Client: One asparagine stands out at this site, with three aromatic side chains of the binder gathered around it. The target is a bacterial TolB N-terminal domain-containing protein.

Target sequence: MRYLLPVVLLLLTLSLSLHGQEMELEGIRDVVVIPFHSNEGDEYISDVVTAYLRNALIFMDDALTDTPYVLKAMDWRGLKKGDKVSLEDAVEIGKKLNATTIYFGDIKKSGKSYTIHLTKAIPETGEIIFSKEKVADDLYLISRKIDEILGLSPDS

Starting minibinder: MSKKEKEKLLKKLKKEKKEAFKKYYKEAEKFEKESDKISEEELAEFAKKADKKFSLFQKAKKIIESLN

Predicted starting complex, target first:
Amino acid sequence: MRYLLPVVLLLLTLSLSLHGQEMELEGIRDVVVIPFHSNEGDEYISDVVTAYLRNALIFMDDALTDTPYVLKAMDWRGLKKGDKVSLEDAVEIGKKLNATTIYFGDIKKSGKSYTIHLTKAIPETGEIIFSKEKVADDLYLISRKIDEILGLSPDS
Amino acid sequence: MSKKEKEKLLKKLKKEKKEAFKKYYKEAEKFEKESDKISEEELAEFAKKADKKFSLFQKAKKIIESLN
Repeated sequence: MRYLLPVVLLLLTLSLSLHGQEMELEGIRDVVVIPFHSNEGDEYISDVVTAYLRNALIFMDDALTDTPYVLKAMDWRGLKKGDKVSLEDAVEIGKKLNATTIYFGDIKKSGKSYTIHLTKAIPETGEIIFSKEKVADDLYLISRKIDEILGLSPDS
Repeated sequence: MSKKEKEKLLKKLKKEKKEAFKKYYKEAEKFEKESDKISEEELAEFAKKADKKFSLFQKAKKIIESLN
């Protein structure tokens, strides 16, 4: 019995993948996270901070659009994964995906320090909900800095 | 599937997600202790695996909600 839910989850997600439903409207949801911009073109750092943000938002029970749909909407704007994204581009990407909320930002590595800038906006109005910057002095602190920006408490 | 059965599955899914998140943070703390030994590729692989795992919770929730 304790294995029933994990096994059901695995089988159901495999069935979805086999039917090629990655492109269906069910993968487009309320919240869009644009992969972070990185100065060096090094996808590893962008991948790390983007994944931490997505994981934190999923923990907060946000409904996130699947990354392939985000990348396709970026391509429609002439943008590639890791490109710097303006507020105007973020708004248009969010509108195309019918998002109520969009997150975009950049991460810059300087020595062992990481400067993280994150903007949360409403695509429908172009309103910036917040624009925050945090410095993480090692890899572990990236996730803490994301939590701080989001107001997420890791306790309880 | 009955409405009550769906609610029970969704409740169990939420509990599994919370437990998975606790394990994820504990594993991230271990990386802090060994940060000098972590390559950028290893960090990216950890990030990809975590993102894939947590995305499965979203997909599972949607599937359960769609069951008759």

Consultant: That is target N55, met by binder F21 and Y24 from the first helix and F54 from the second. None of these binders has been made or assayed, so every structure and outcome here is a prediction. Each round is compared with the baseline, the best design so far.

Client: The first round is K14Q/K62R. Binder K14 only brushes target D61, and K62 only brushes target R29.

Consultant: The pair is far superior by the score and becomes the baseline. The pose shifts. Q14 stays marginal, but R62 lies against target E26 and R29, hydrogen-bonds to the E26 backbone and forms a salt bridge with D66. Arginine's reach and many hydrogen-bond donors plausibly help, though neither replacement is isolated.

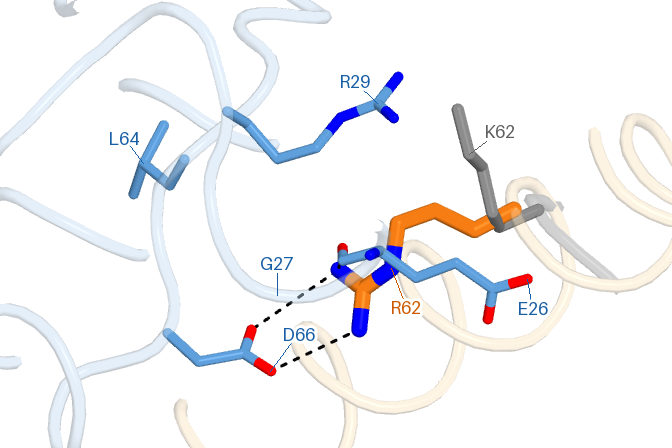
Binder K62R near target E26, R29 and D66, with the old side chain gray, the new one orange and target residues blue. Each close-up shows one of several predicted models, with close polar atoms joined by dashes; the discussion ignores those that don't recur across predictions.

Client: What about A47V/D51N? Binder A47 rests on target Y52, while D51 touches target A51 and N55 and pairs with R54.

Consultant: This one is inferior by the score. V47 adds contact with target A51 and N51 hydrogen-bonds to N55, but the links from binder positions 51 and 55 to target R54 lose their salt bridge and hydrogen bond. Either those losses or valine's branching within a helix could be responsible.

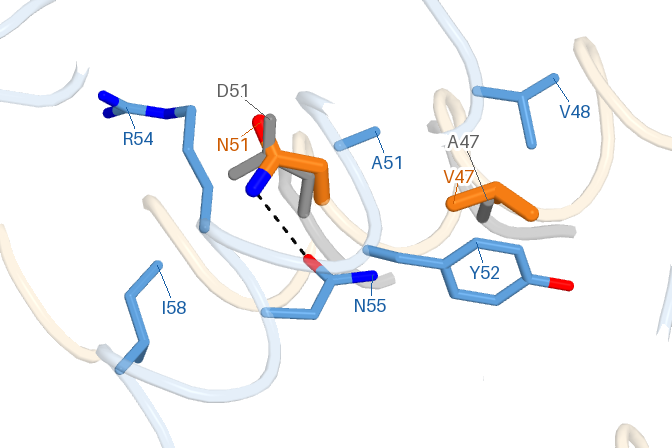
Binder A47V/D51N beside target A51, Y52, R54 and N55.

Client: F31Y/F54Y/F57Y adds three hydroxyls. Binder F31 grazes target Y140, F54 lies against target N55 and I58, and F57 has no lasting contact.

Consultant: By the score it is far inferior, and the binder cannot be placed reliably. A hydroxyl buried without a partner could be costly, but nothing shows which tyrosine is at fault.

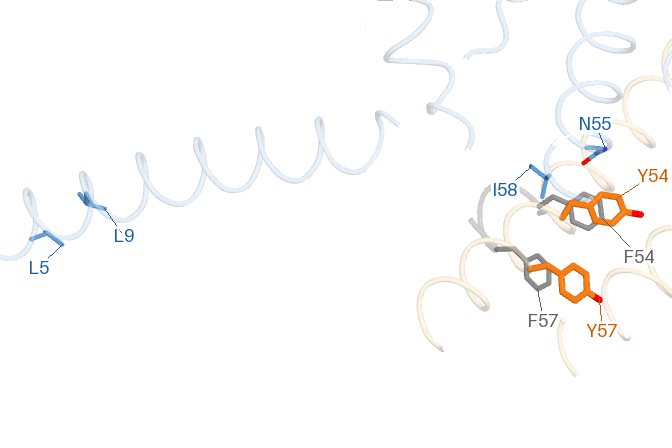
Binder F54Y and F57Y with target L5, L9, N55 and I58.

Client: And L56E/R62L? Binder L56 is off the interface, while R62 has its contacts with target E26, R29 and D66.

Consultant: The result is inferior by the score. E56 stays off the interface, and L62 touches target E24 and R29. Leucine cannot supply the hydrogen bond or salt bridge, which may explain part of the decline.

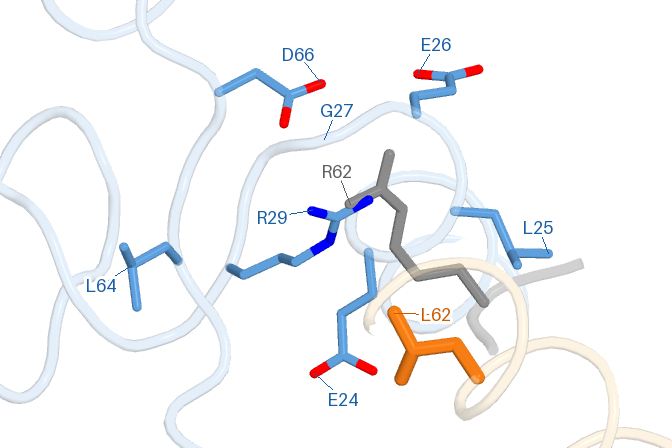
Binder R62L near target E24, E26, R29 and D66.

Client: Q14Y/L56K changes one binder residue that skims target D61 and another with no regular contact.

Consultant: It is inferior by the score. Y14 and K56 engage no more than their predecessors, while binder A47 loses target Y52. Both charged replacements of L56 accompany a decline, so the leucine may support the binder's own fold.

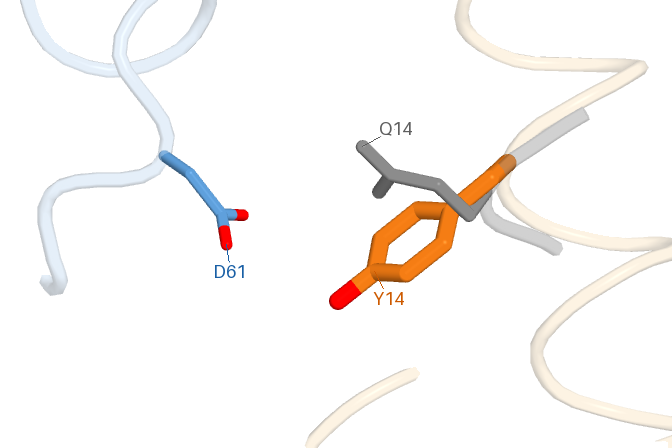
Binder Q14Y beside target D61.

Client: Then S39A/S55L. Binder S39, in the loop between the helices, is at the fringe of target Y140, and S55 hydrogen-bonds to target R54.

Consultant: That is far inferior by the score, with no dependable binding arrangement. Leucine cannot keep the bond to target R54 and may crowd it, and the loop may also need its serine.

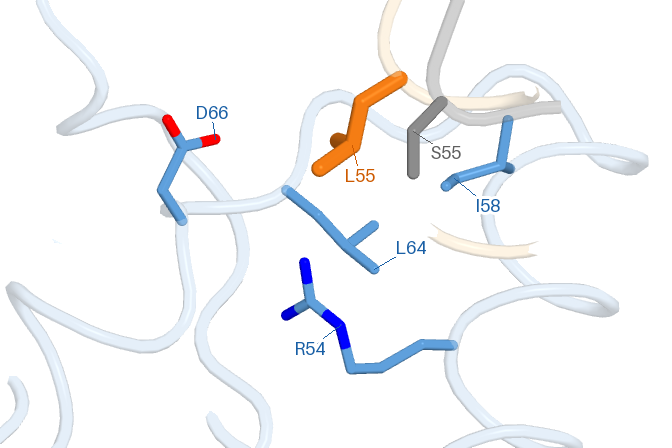
Binder S55L near target R54, I58, L64 and D66.

Client: How does L43M/F54Y fare? Binder L43 nestles against target L139 and Y140, and F54 against target N55 and I58.

Consultant: Far inferior by the score. The binder sits differently, and neither new residue keeps hold of the target. F54Y now features in two large declines, suggesting its hydroxyl is unwelcome, although it never appears alone.

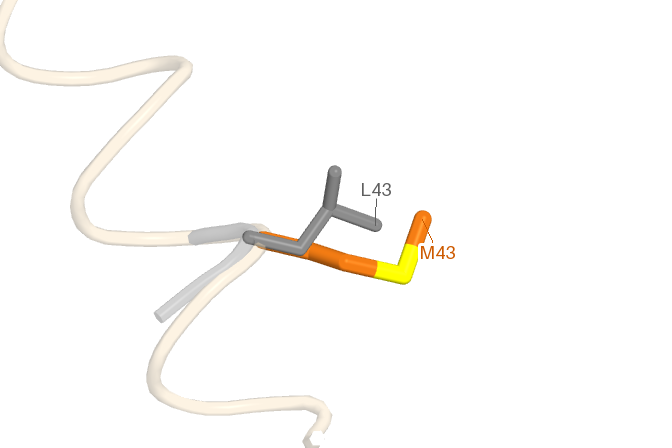
Binder L43M, with the old binder laid onto the new pose and no target residue close enough to draw.

Client: In Q14A/E65R, binder Q14 has only a glancing contact with target D61, as E65 does with target R29.

Consultant: The score ranks it far inferior. Both faint contacts vanish, while a few others appear elsewhere. Arginine near target R29 might be repelled where glutamate is attracted, but the contacts do not explain so large a drop.

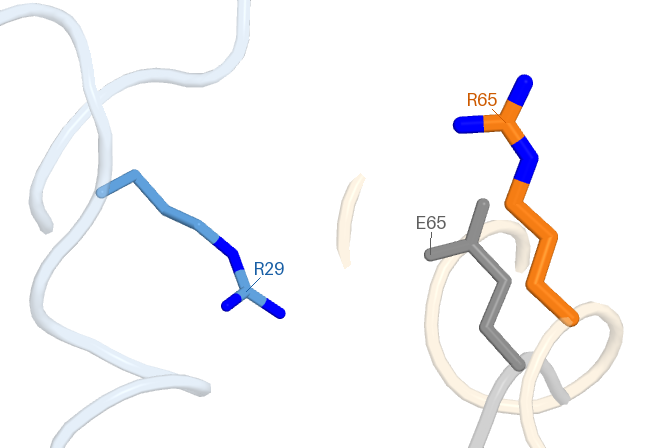
Binder E65R near target R29.

Client: Next is F31I/E32Q/E40M. Binder F31 grazes target Y140, E32 touches target L141 and forms a salt bridge with R144, and E40 touches target L139 and hydrogen-bonds to Y44.

Consultant: Together they are far inferior by the score. I31 meets target Y140, M40 lies along Y44, I45 and L139, and Q32 keeps just a hydrogen bond to R144. The added nonpolar contact apparently fails to repay the lost salt bridge and the lost bond to Y44.

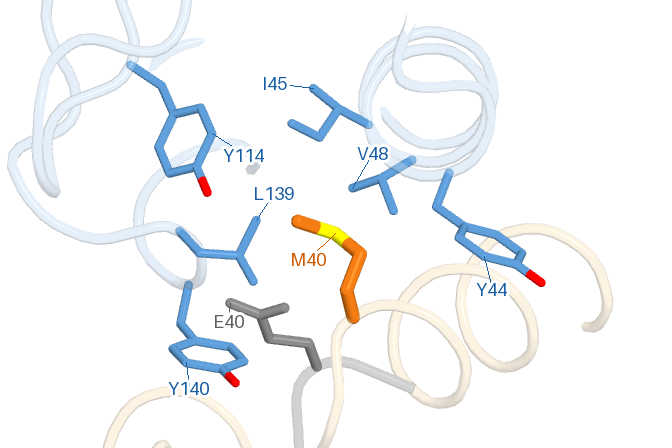
Binder E40M among target Y44, I45 and L139.

Client: What of E16K/I38N? Binder E16 skims target L4, and loop residue I38 makes a backbone hydrogen bond with target Y140.

Consultant: It too is far inferior by the score. K16 makes no sustained contact, and N38 loses the backbone bond. A nonpolar side chain at binder position 38 may hold the loop in the shape that bond needs.

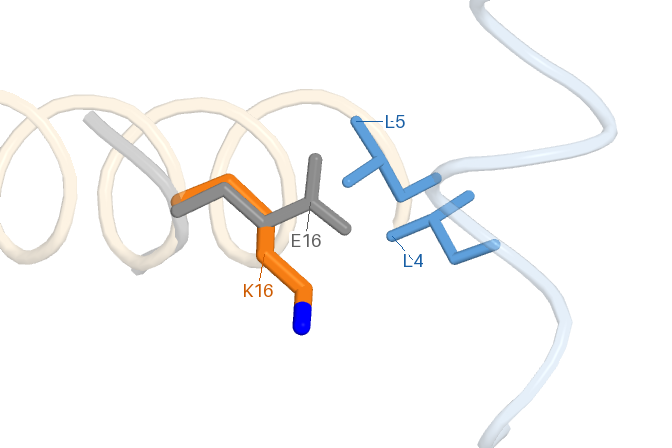
Binder E16K near target L4 and L5.

Client: Now Q58D/R62K. Binder Q58 lies against target I58 and L64 and hydrogen-bonds to the L64 backbone. R62 engages target E26, R29 and D66.

Consultant: By the score this is far inferior, and no trustworthy pose emerges. Aspartate is shorter, cannot donate a hydrogen bond and brings negative charge near target D62 and D66. That makes Q58D a reasonable suspect, though it is not isolated.

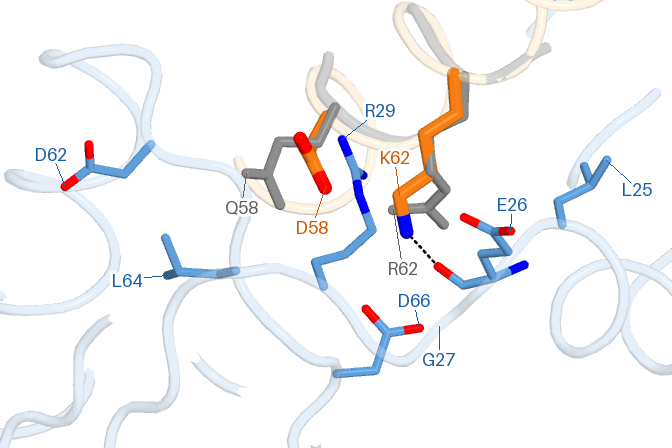
Binder Q58D/R62K near target E26, R29, D62, L64 and D66.

Client: Consider K17R/E40R/R62W. Binder K17 pairs with target D61 and bonds to the I58 backbone, E40 bonds to target Y44, and R62 pairs with target D66.

Consultant: The trio is far inferior by the score, leaving the binder's position uncertain. Three polar contact points change at once, through a larger cation, a charge reversal and a bulky ring, so their effects cannot be separated.

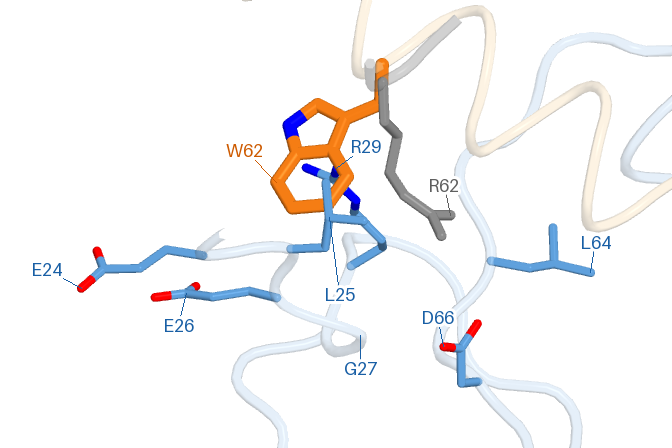
Binder R62W near target E26, R29 and D66.

Client: What about L43Y/A50S/R62K? Binder L43 touches target L139 and Y140, A50 brushes target N55, and R62 still engages target E26, R29 and D66.

Consultant: This is superior by the score and becomes the baseline. Y43 spans target V48, Y52, L139 and Y140, with hydrogen bonds to the backbones of Y140 and S143. Binder F31 and S39 also engage target Y140. S50 remains marginal and K62 keeps only target R29, so the tyrosine probably drives the gain, its ring filling a nonpolar gap and its hydroxyl finding partners. Lysine at 62 is evidently tolerable here.

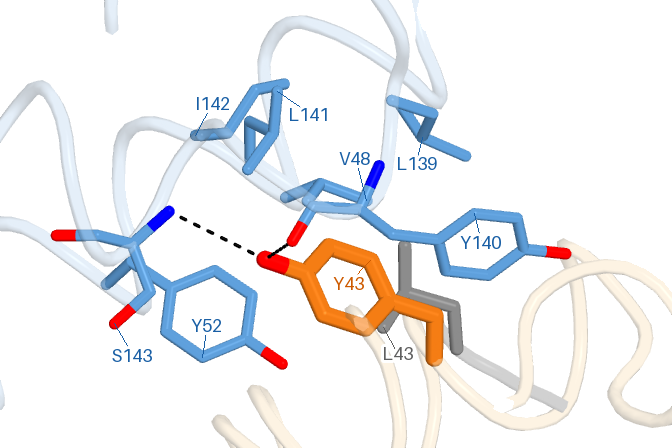
Binder L43Y among target V48, Y52, L139, Y140 and S143.

Client: Then K48F/K62R. Binder K48 hardly reaches target A51, and K62 leans on target R29.

Consultant: The score rates it superior, so both replacements enter the baseline. F48 covers target Y44, D47, V48 and A51, a largely nonpolar helix face that should suit a ring better than a lysine. R62 regains target E26 but sits near the like charge of R29, without its earlier salt bridge. Either replacement may contribute.

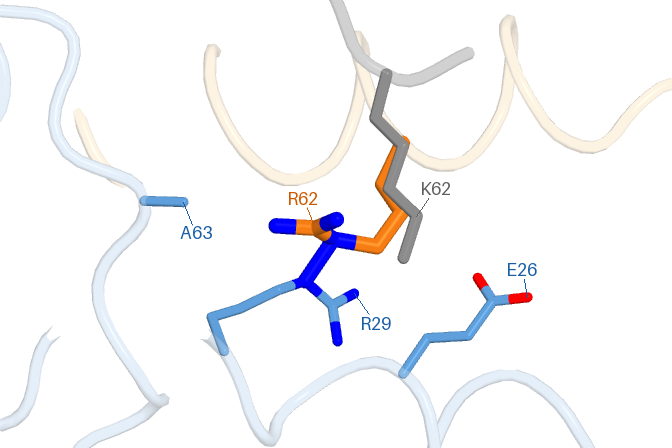
Binder K62R beside target E26, R29 and A63.

Client: And I38V/K49E? Binder I38 has its backbone bond to target Y140, and K49 is off the interface.

Consultant: It is about level by the score, so the baseline stays. V38 preserves the bond, and E49 remains out of contact. Valine, unlike asparagine, is branched and nonpolar, which fits the idea that this side chain shapes the loop.

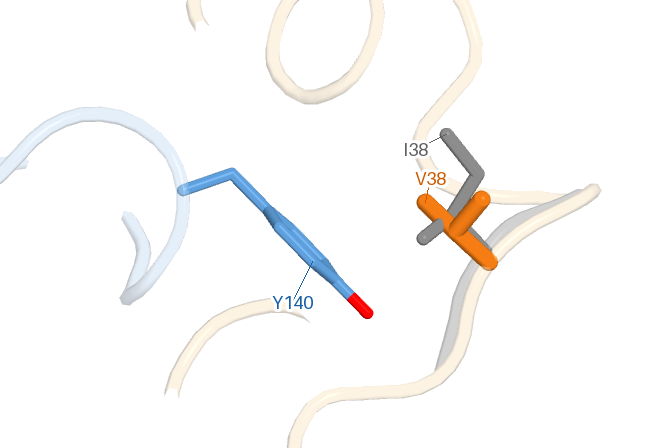
Binder I38V beside target Y140.

Client: In F46L/D51L, binder F46 rests on target Y52, while D51 pairs with target R54 and makes a backbone bond with N55.

Consultant: The score is essentially unchanged, and neither is carried forward. L46 scarcely reaches target Y52. L51 keeps the backbone bond and lies against target A51 and R54, perhaps making up for the lost salt bridge. That bridge is therefore dispensable here, which casts more suspicion on A47V in the earlier A47V/D51N decline.

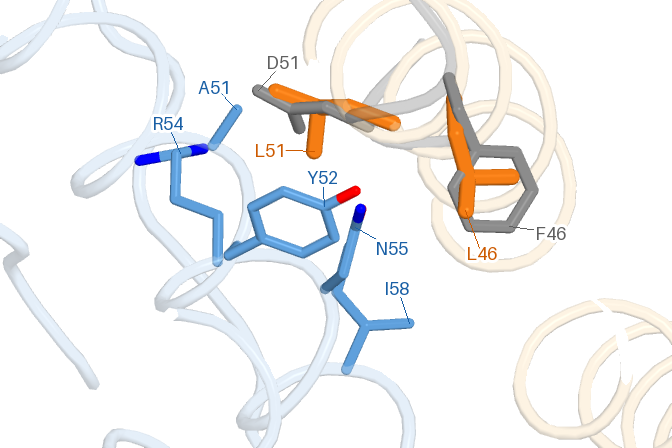
Binder F46L/D51L near target A51, Y52, R54 and N55.

Client: How about F31I/A47F? Binder F31 now lies against target Y140, and A47 sits on target Y52 with a backbone bond to N55.

Consultant: That pair is far inferior by the score. The pose shifts, I31 leaves the target, and F47 touches target V48 and Y52 but loses the bond to N55. Binder Y25 also loses target D147. Both larger residues at 47 accompany declines, suggesting a tight space, though every replacement of F31 does too.

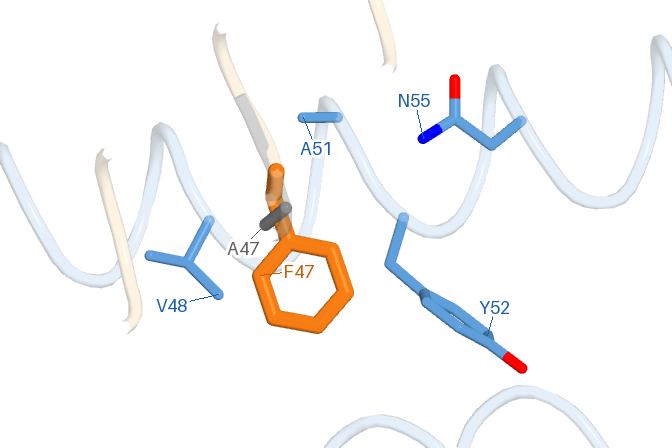
Binder A47F among target V48, A51, Y52 and N55.

Client: Which design comes out best, and what does this target want?

Consultant: The best carries K14Q/L43Y/K48F/A50S/K62R. It is far superior to the start by the score, with a confidently predicted interface.

Final sequence: MSKKEKEKLLKKLQKEKKEAFKKYYKEAEKFEKESDKISEEEYAEFAFKSDKKFSLFQKAKRIIESLN

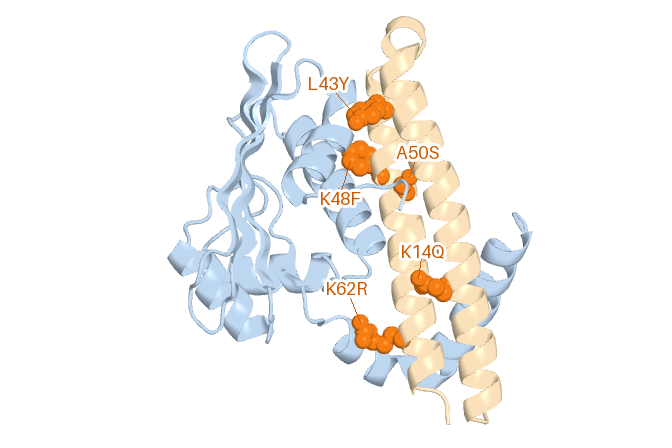
The final complex, with the target pale blue, the binder pale orange and side chains that differ from the start as orange spheres.

Consultant: The predictions favor aromatic cover along the target helix from Y44 to F59. Binder F21, Y24 and F54 surround target N55, F48 covers the helix's near end, and Y43 links target Y52 to the Y140 region. Binder position 47 seems best kept small, while 38 suits a branched nonpolar residue, with F31 nearby against target Y140.

Around that core, they favor keeping binder K17 for target D61, Y25 for target D147, E32 for target R144 and Q58 for the target L64 backbone. Binder position 62 suits a long basic side chain, preferably arginine, while 51 accepts aspartate or leucine.

The changes to avoid are tyrosine at binder position 54, bulk at 47, asparagine at 38, charge at 56, aspartate at 58 and replacement of F31 or E40. Each appears only alongside other replacements, so these cautions remain inferences about predicted binding.